Nanobody mutations against Planctomycetia acylphosphatase

Target, acylphosphatase from Planctomycetia: MERLFIRYTGRVQGVGFRVTVADLAADFEVVGRVCNVDDRSVQLEVEGEDEELLRFREAIAHRLHRHIVTAEENWSAIGQASWSDFAVAQDKRL

Starting nanobody, numbered sequentially along the chain: QVQLVESGGGLVQAGGSLRLSCAASESISSFIFMGWFRQAPGPEREFVATISLYDGITYYRNSVKGRFTISRDNAKNTVYLQMNNMKPEDTAVYYCAALLLPSGSYSSSKFYWGQGTQVTVSS

The predicted pose of the binder on its target:
Amino acid sequence: MERLFIRYTGRVQGVGFRVTVADLAADFEVVGRVCNVDDRSVQLEVEGEDEELLRFREAIAHRLHRHIVTAEENWSAIGQASWSDFAVAQDKRL
Amino acid sequence: QVQLVESGGGLVQAGGSLRLSCAASESISSFIFMGWFRQAPGPEREFVATISLYDGITYYRNSVKGRFTISRDNAKNTVYLQMNNMKPEDTAVYYCAALLLPSGSYSSSKFYWGQGTQVTVSS
């Protein structure tokens, strides 16, 4: 099981980005959280198997590419999931 | 059926370089992405690098950022992994992978895997 962390920059706040990501997540076997960050970015933390995470990332990219300028990601192995579902989370302060 | 054939693996000394190639049996412009994974004895298979073929954006595992570069040549239906400043921990079987959308949504897209190529980094 892997964790994928992505920070999206661009026109990503106030455009339905988080809700679109959460709606997409329903079609995948993933759990996690997506939130606005006070530096105007969107943060995604998503967990699942490596193939499913890549399918989800590519679905996001396809749907939202006109809004995304950069997508910086980090991968890590995990022993157990941090969440039981996928949801929009509270805004994050850096 | 998509076939992926890796080449370019072998033995290299620490600090050295190798370039892997992955040739696809059909046009790579029809794929969502291509990329590289690796499997060492013991650890789970891990993502190394991908290139999204729709927009050309590249993604790397943190442990290889700045050392490895993924690239493509659409005319040759080939994706490359340039591996520089190699370390013993890079020793693994490297697998080429492709993601296709044969029909339906992204949640039903399919992975295709090569047979793998051995990379060994000696100290």
């Amino acid at each position: 099981m892997e964790r994928l962390f992505i920070r999206y920059t661009g026109r990503v706040q106030g455009v339905g980005f988080r809700v679109t990501v959460a709606d997409l997540a329903a079609d995948f076997e993933v759990v996690g959280r997506v939130c606005n960050v006070d530096d105007r970015s969107v943060q995604l933390e998503v967990e699942g198997e490596d193939e499913e995470l890549l399918r989800f990332r590519e679905a996001i990219a396809h749907r939202l590419h006109r809004h995304i300028v950069t997508a910086e990601e980090n991968w890590s192995a995990i022993g157990q999931a941090s969440w039981s579902d996928f949801a929009v989370a509270q805004d994050k302060r850096l | 059926q998509v076939q992926l054939v890796e080449s370019g693996g072998g033995l290299v000394q620490a600090g050295g370089s190798l370039r892997l190639s992955c040739a696809a049996s059909e046009s790579i412009s029809s794929f969502i992405f291509m990329g590289w994974f690796r499997q060492a004895p013991g650890p789970e298979r891990e993502f190394v690098a991908t290139i999204s073929l729709y927009d050309g954006i590249t993604y790397y595992r943190n442990s290889v950022k700045g050392r490895f570069t993924i690239s493509r040549d659409n005319a040759k239906n080939t994706v490359y992994l340039q591996m520089n400043n190699m370390k013993p921990e890079d020793t693994a079987v490297y697998y080429c992978a492709a993601l296709l959308l044969p029909s339906g949504s992204y949640s039903s897209s399919k992975f295709y895997w090569g047979q793998g190529t051995q990379v060994t980094v000696s100290s």

All structures and binding changes described here are a computational model's predictions, not experimental observations.

1. The first round combined Thr50Gln, Ser52Trp, Tyr106Asn and Ser107Arg. In CDR2, Thr50 and Ser52 had hydrogen-bonded to target Arg57 and Glu58, respectively. In CDR3, Tyr106 had packed against target Phe28, Glu58, Ala59 and His62, and Ser107 against target Asp27 and Phe28. Predicted binding worsened sharply, and the starting sequence remained the working design. The variant had no reliable pose, and no single mutation could be blamed.

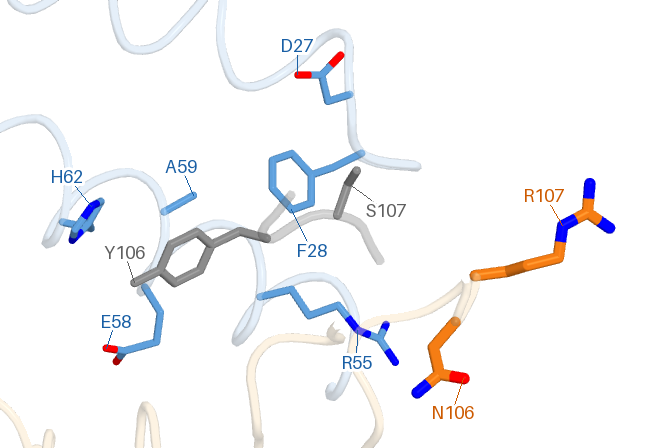
Ser107Arg and Tyr106Asn overlaid on the earlier pose near target Asp27, Phe28, Glu58 and His62, with old side chains gray, new ones orange and target residues blue. The close-ups each come from a single predicted structure, whose polar contacts are dashed; some don't hold up in repeat predictions, and the text doesn't count them.

2. Next came Ile32Val and Phe33Leu in CDR1, with Tyr54Asp and Tyr59Phe in CDR2. Ile32 had touched target Glu58; Phe33, target Leu54 and Glu58; Tyr54, target His62 and His65; and Tyr59, target Arg57 and Glu73. The set raised predicted affinity and became the working design. Val32 only grazed its partner, Leu33 kept both contacts, Asp54 made no lasting contact, and Phe59 added target Ala71. The gain could not be assigned to any one mutation.

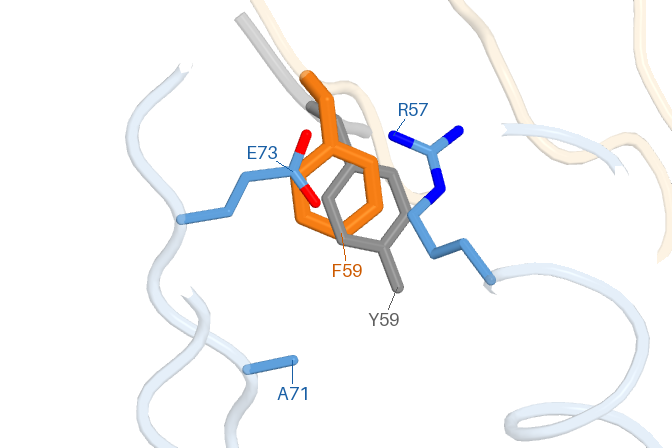
Tyr59Phe beside target Arg57, Ala71 and Glu73.

3. Val32Tyr replaced a residue that just brushed target Glu58. This form of the binder was predicted to grip the target far less tightly and was dropped. No dependable pose emerged. Since isoleucine and valine had both been accommodated, the aromatic ring was probably too large.

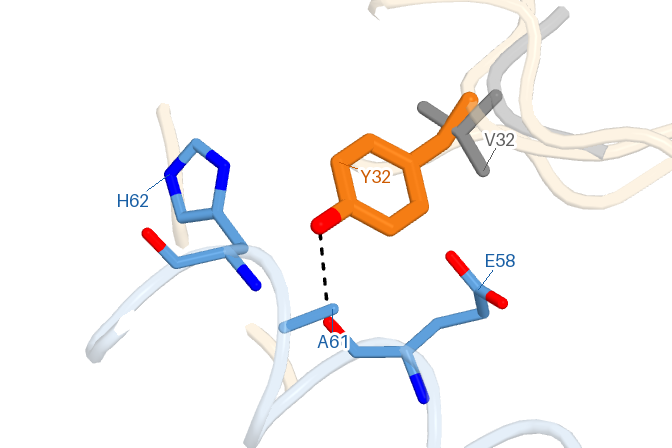
Val32Tyr near target Glu58, Ala61 and His62.

4. This round combined Val32Gly, Leu33Phe, Phe59Tyr and Ser107Pro. Val32 had grazed target Glu58, and Leu33 had packed against target Leu54 and Glu58. Phe59 had covered target Arg57, Ala71 and Glu73, and Ser107 target Asp27 and Phe28. Swapped into the working design, the set severely impaired modelled binding and was discarded. The pose was uncertain. Glycine and proline can both disturb a loop's shape, but neither was tested alone.

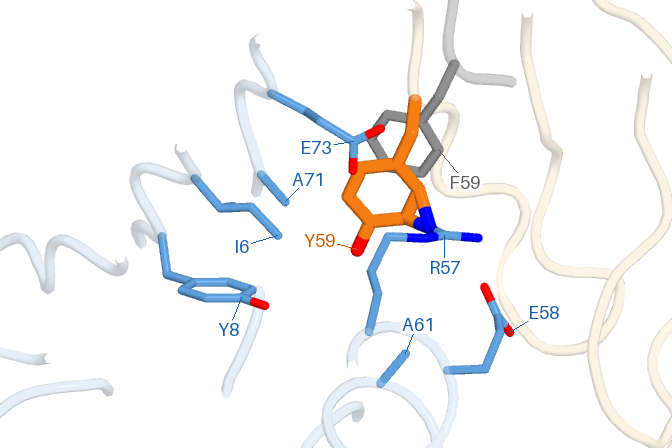
Phe59Tyr near target Arg57, Ala71 and Glu73.

5. Leu100Glu changed a CDR3 residue with no persistent target contact. In the computational screen it was predicted to strengthen binding, and it joined the working design. Glu100 made no lasting contact either. Elsewhere, binder Arg45 lost its salt bridge to target Glu51, and binder Glu44 came near the like-charged target Glu2. These contacts did not explain the gain.

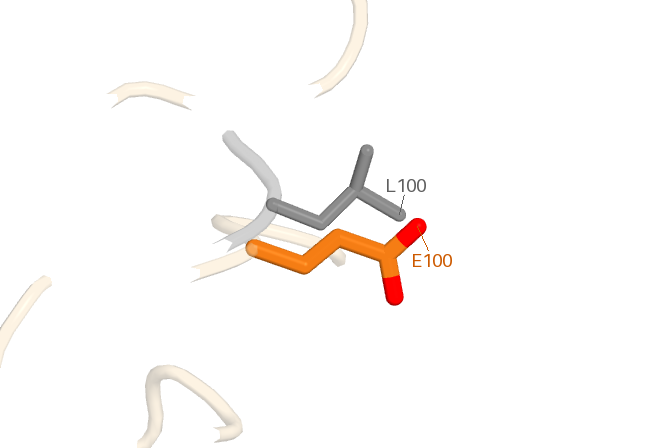
Leu100Glu, with no target residue close enough to be drawn.

6. Ser52Glu altered a serine that by now only skimmed target Glu58. The variant was expected to bind much more weakly than the working design and was set aside. Glu52 lay close to target Glu58, so repulsion between the carboxylates was the likely cause. Binder Leu33 also lost contact with target Leu54, and binder Ser107 with target Asp27.

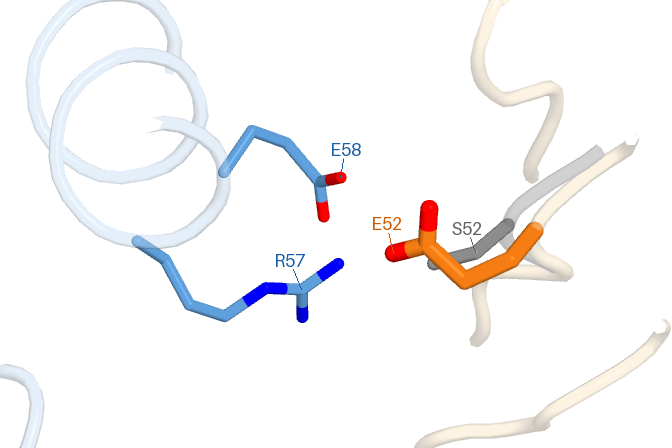
Ser52Glu beside target Arg57 and Glu58.

7. Leu33Phe restored the starting residue where leucine had packed against target Leu54 and Glu58. Predicted binding worsened greatly, so Leu33 stayed. No trustworthy pose was found. Phenylalanine had fitted in the starting design, so its bulk perhaps became a problem only alongside the later mutations. This mutation alone might have accounted for the loss in round 4.

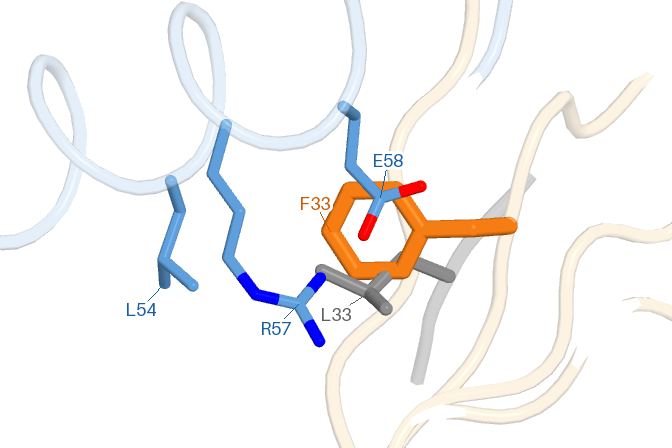
Leu33Phe near target Leu54, Arg57 and Glu58.

8. Phe59Tyr returned a hydroxyl to the ring lying against target Arg57, Ala71 and Glu73. It left predicted affinity about unchanged, and Phe59 was retained. Tyr59 touched the same residues, suggesting that the hydroxyl mattered little and that this position had not driven the gain in round 2.

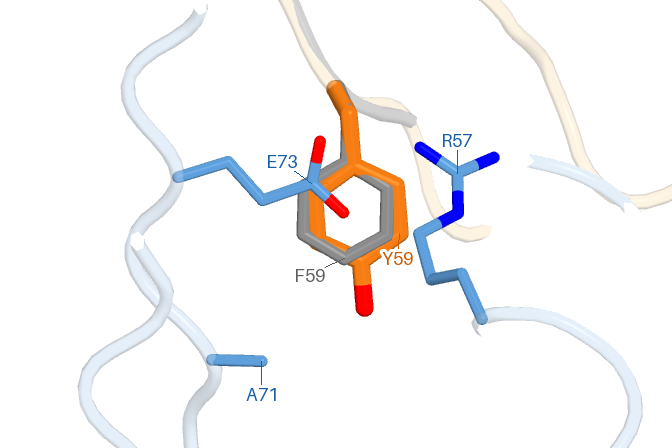
Phe59Tyr beside target Arg57, Ala71 and Glu73.

9. Leu33Tyr, Phe59Glu, Tyr106Ser and Ser107Asp were made together. Leu33 had touched target Leu54 and Glu58, and Phe59 the target patch around Arg57. Tyr106 had spanned target Phe28, Glu58, Ala59 and His62, with Ser107 against target Asp27 and Phe28. This form was predicted to hold the target far less tightly and was dropped. It had no reliable pose. Removing two packing rings and adding acids near target Glu73 and Asp27 could each have contributed.

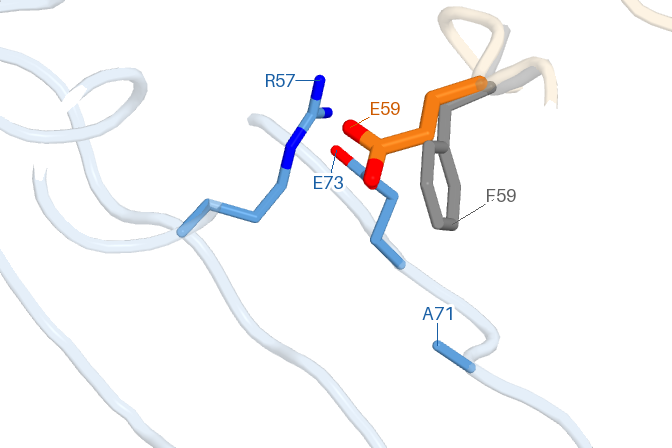
Phe59Glu overlaid on the earlier pose near target Arg57, Ala71 and Glu73.

10. The next set was Phe59Arg, Tyr106Lys, Ser107Ile and Phe111His. Phe59 had rested on target Arg57, Ala71 and Glu73, Tyr106 and Ser107 had shared target Phe28, and Phe111 in CDR3 had packed against target Glu51, Leu54 and Arg55. Placed in the working design, the set greatly impaired computed binding and was discarded. The model could not place the variant with confidence. Positive charge apparently did not make up for lost packing, despite the many acidic target residues nearby.

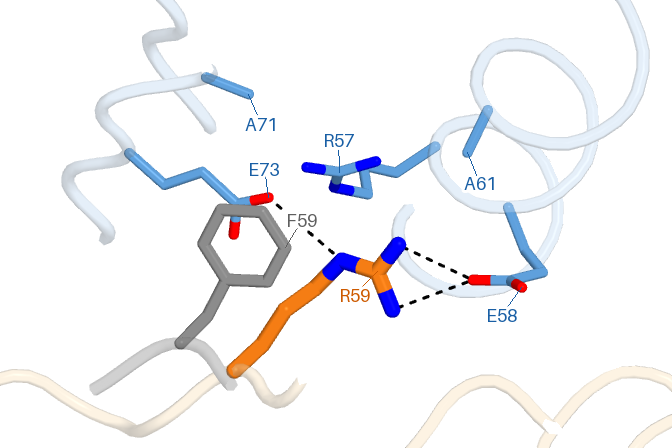
Phe59Arg near target Arg57, Glu58 and Glu73.

11. Phe59Trp, Leu99His, Tyr106Pro and Ser107Asp followed. Phe59 had contacted the target's Arg57 patch, Leu99 in CDR3 had lain against target Arg55, and Tyr106 and Ser107 had covered the surface around target Phe28. The screen predicted much weaker binding, and the working design stood. No credible pose remained. Proline may have distorted CDR3, though the four effects could not be separated.

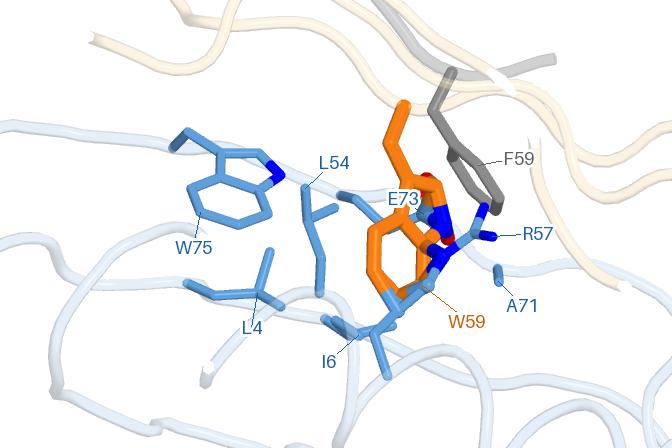
Phe59Trp near target Leu54, Arg57, Glu73 and Trp75.

12. Leu33Asp changed the side chain touching target Leu54 and Glu58. The variant was expected to bind far more weakly than the working design and was not kept. Its pose was unresolved. A carboxylate probably suited neither the nonpolar leucine nor the acidic glutamate. Together with round 7, this suggested that both size and polarity mattered here.

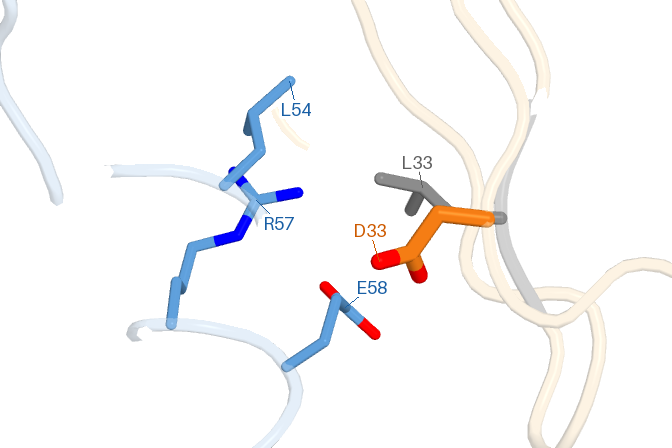
Leu33Asp overlaid on the earlier pose near target Leu54, Arg57 and Glu58.

13. Phe59Asp replaced the ring covering target Arg57, Ala71 and Glu73. Modelled binding worsened steeply, and Phe59 stayed. No dependable pose was obtained. Although aspartate could in principle pair with target Arg57, it probably gave up too much packing and brought negative charge near target Glu73.

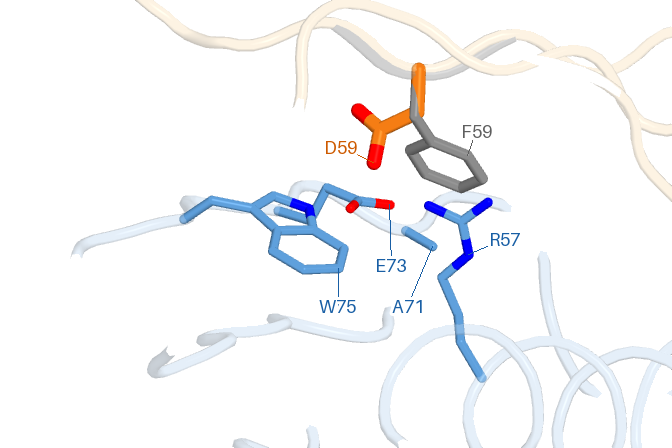
Phe59Asp overlaid on the earlier pose near target Arg57, Glu73 and Trp75.

14. Ser52Val revisited the serine that lightly touched target Glu58. It raised predicted affinity substantially and entered the working design. Val52 itself only brushed target Arg57 and Glu58. However, binder Val32 now packed against target Glu58 and binder Phe47 gained a backbone hydrogen bond to target Glu2. Binder Glu44 moved away from that glutamate, while binder Leu33 lost target Leu54. Valine may have helped the binder settle without the repulsion glutamate had brought, but its own slight contacts did not explain so large a gain.

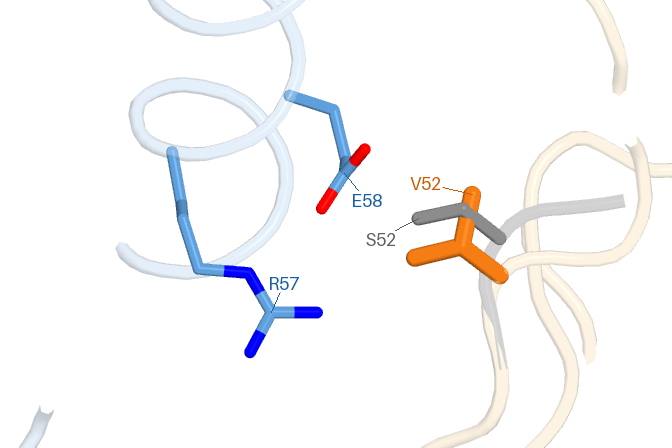
Ser52Val beside target Arg57 and Glu58.

15. This round combined Val52Thr, Phe59Tyr, Leu99Phe and Tyr106Arg. Val52 had grazed target Arg57 and Glu58, Phe59 had covered the target's Arg57 patch, Leu99 had touched target Arg55, and Tyr106 had reached from target Phe28 to His62. This form was predicted to grip far less tightly and was dropped. Its pose was uncertain. Phe59Tyr had been neutral alone, so the other three mutations were likelier causes.

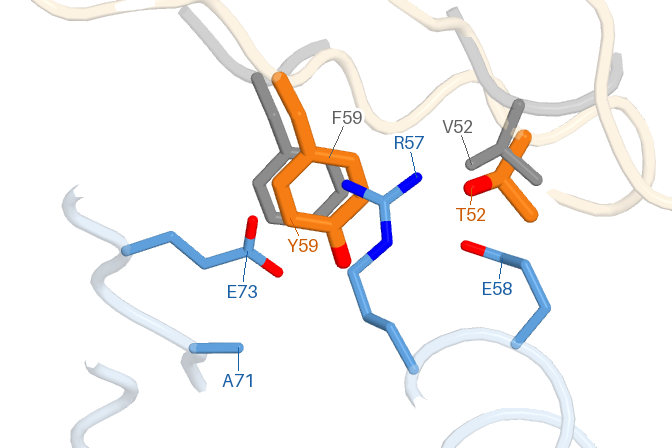
Phe59Tyr and Val52Thr near target Arg57, Glu58, Ala71 and Glu73.

16. Thr50Gln, Phe59Ser, Ser107Phe and Phe111Lys came next. Thr50 had touched target Leu54 and hydrogen-bonded to target Arg57, which Phe59 also contacted. Ser107 had met target Asp27 and Phe28, and Phe111 target Glu51, Leu54 and Arg55. Introduced into the working design, the set heavily impaired predicted binding and was discarded. No reliable pose emerged. The loss of two aromatic side chains and crowding at binder position 107 were possible causes.

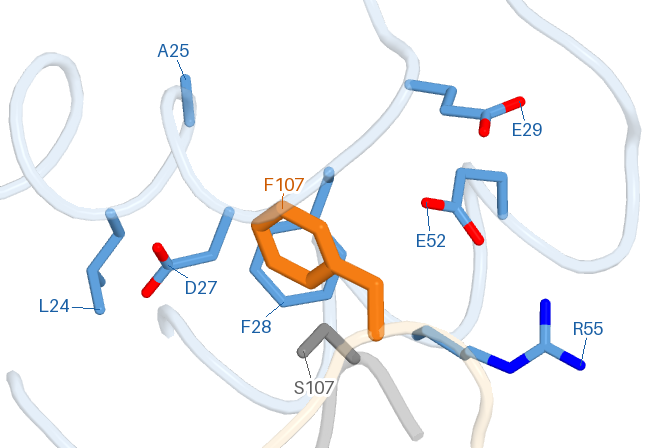
Ser107Phe overlaid on the earlier pose near target Asp27, Phe28 and Arg55.

17. Phe59Leu put an aliphatic side chain in place of the ring on target Arg57, Ala71 and Glu73. The screen predicted essentially unchanged binding, and Phe59 was kept. Leu59 exchanged target Ala71 for target Leu4 and Trp75. Binder Phe47 gained packing on target Leu54, and binder Asn62 gained hydrogen bonds to the backbone of target Trp75. In return, binder Phe47 and Arg61 lost their bonds to target Glu2, and binder Thr50 its bond to target Arg57. The position apparently needed nonpolar bulk, though not necessarily a ring.

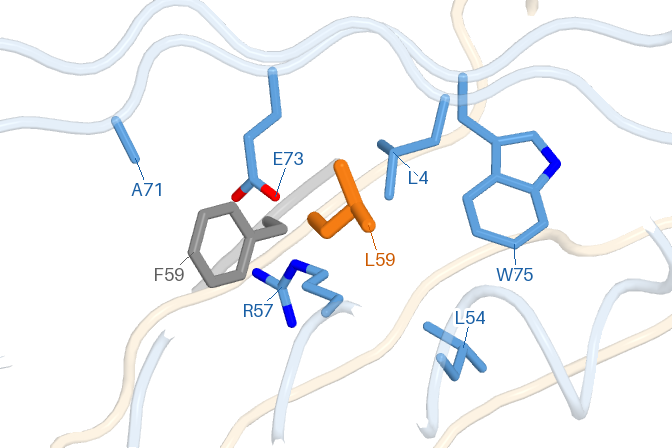
Phe59Leu near target Leu4, Arg57, Glu73 and Trp75.

The best design came from round 14 and carried Ile32Val, Phe33Leu, Ser52Val, Tyr54Asp, Tyr59Phe and Leu100Glu. It had a confidently modelled interface and was predicted to bind far better than the starting nanobody.

Final design: QVQLVESGGGLVQAGGSLRLSCAASESISSFVLMGWFRQAPGPEREFVATIVLDDGITFYRNSVKGRFTISRDNAKNTVYLQMNNMKPEDTAVYYCAALELPSGSYSSSKFYWGQGTQVTVSS

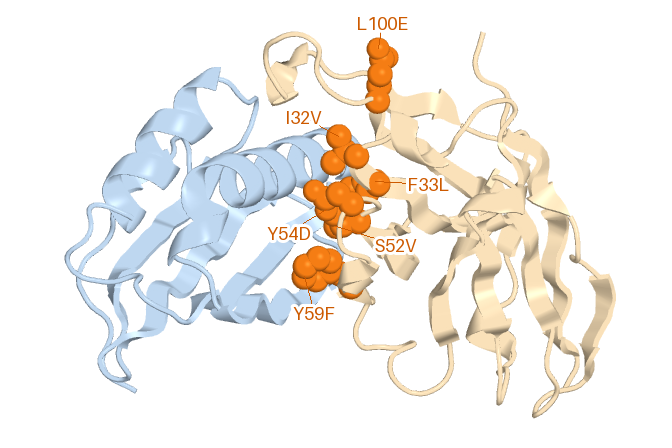
The final complex, with the target pale blue, the binder pale orange and side chains that differ from the start as orange spheres.

Against this target, the predictions favored compact nonpolar binder residues facing helical target Glu58: valine at 32 and 52, and leucine at 33. On the patch formed by target Arg57 and the strand bearing target Glu73, binder position 59 accepted phenylalanine, tyrosine or leucine. Glutamate was favored at binder position 100, for no evident reason.

The favored designs also kept binder Tyr106 and Ser107 over target Phe28, Leu99 and Phe111 against target Arg55, and Thr50 by target Arg57. These were changed only in groups, so their individual importance remained uncertain. The unmutated framework added packing from Phe37 and Phe47, salt bridges from Arg45 and Arg61 to target Asp50 and Glu2, and a hydrogen bond from Trp113 to target Glu51.

The predictions argued against aromatic rings at binder positions 32 and 33 in the improved designs, acids at 33, 52 and 59, and replacing several packing residues together with polar or charged ones.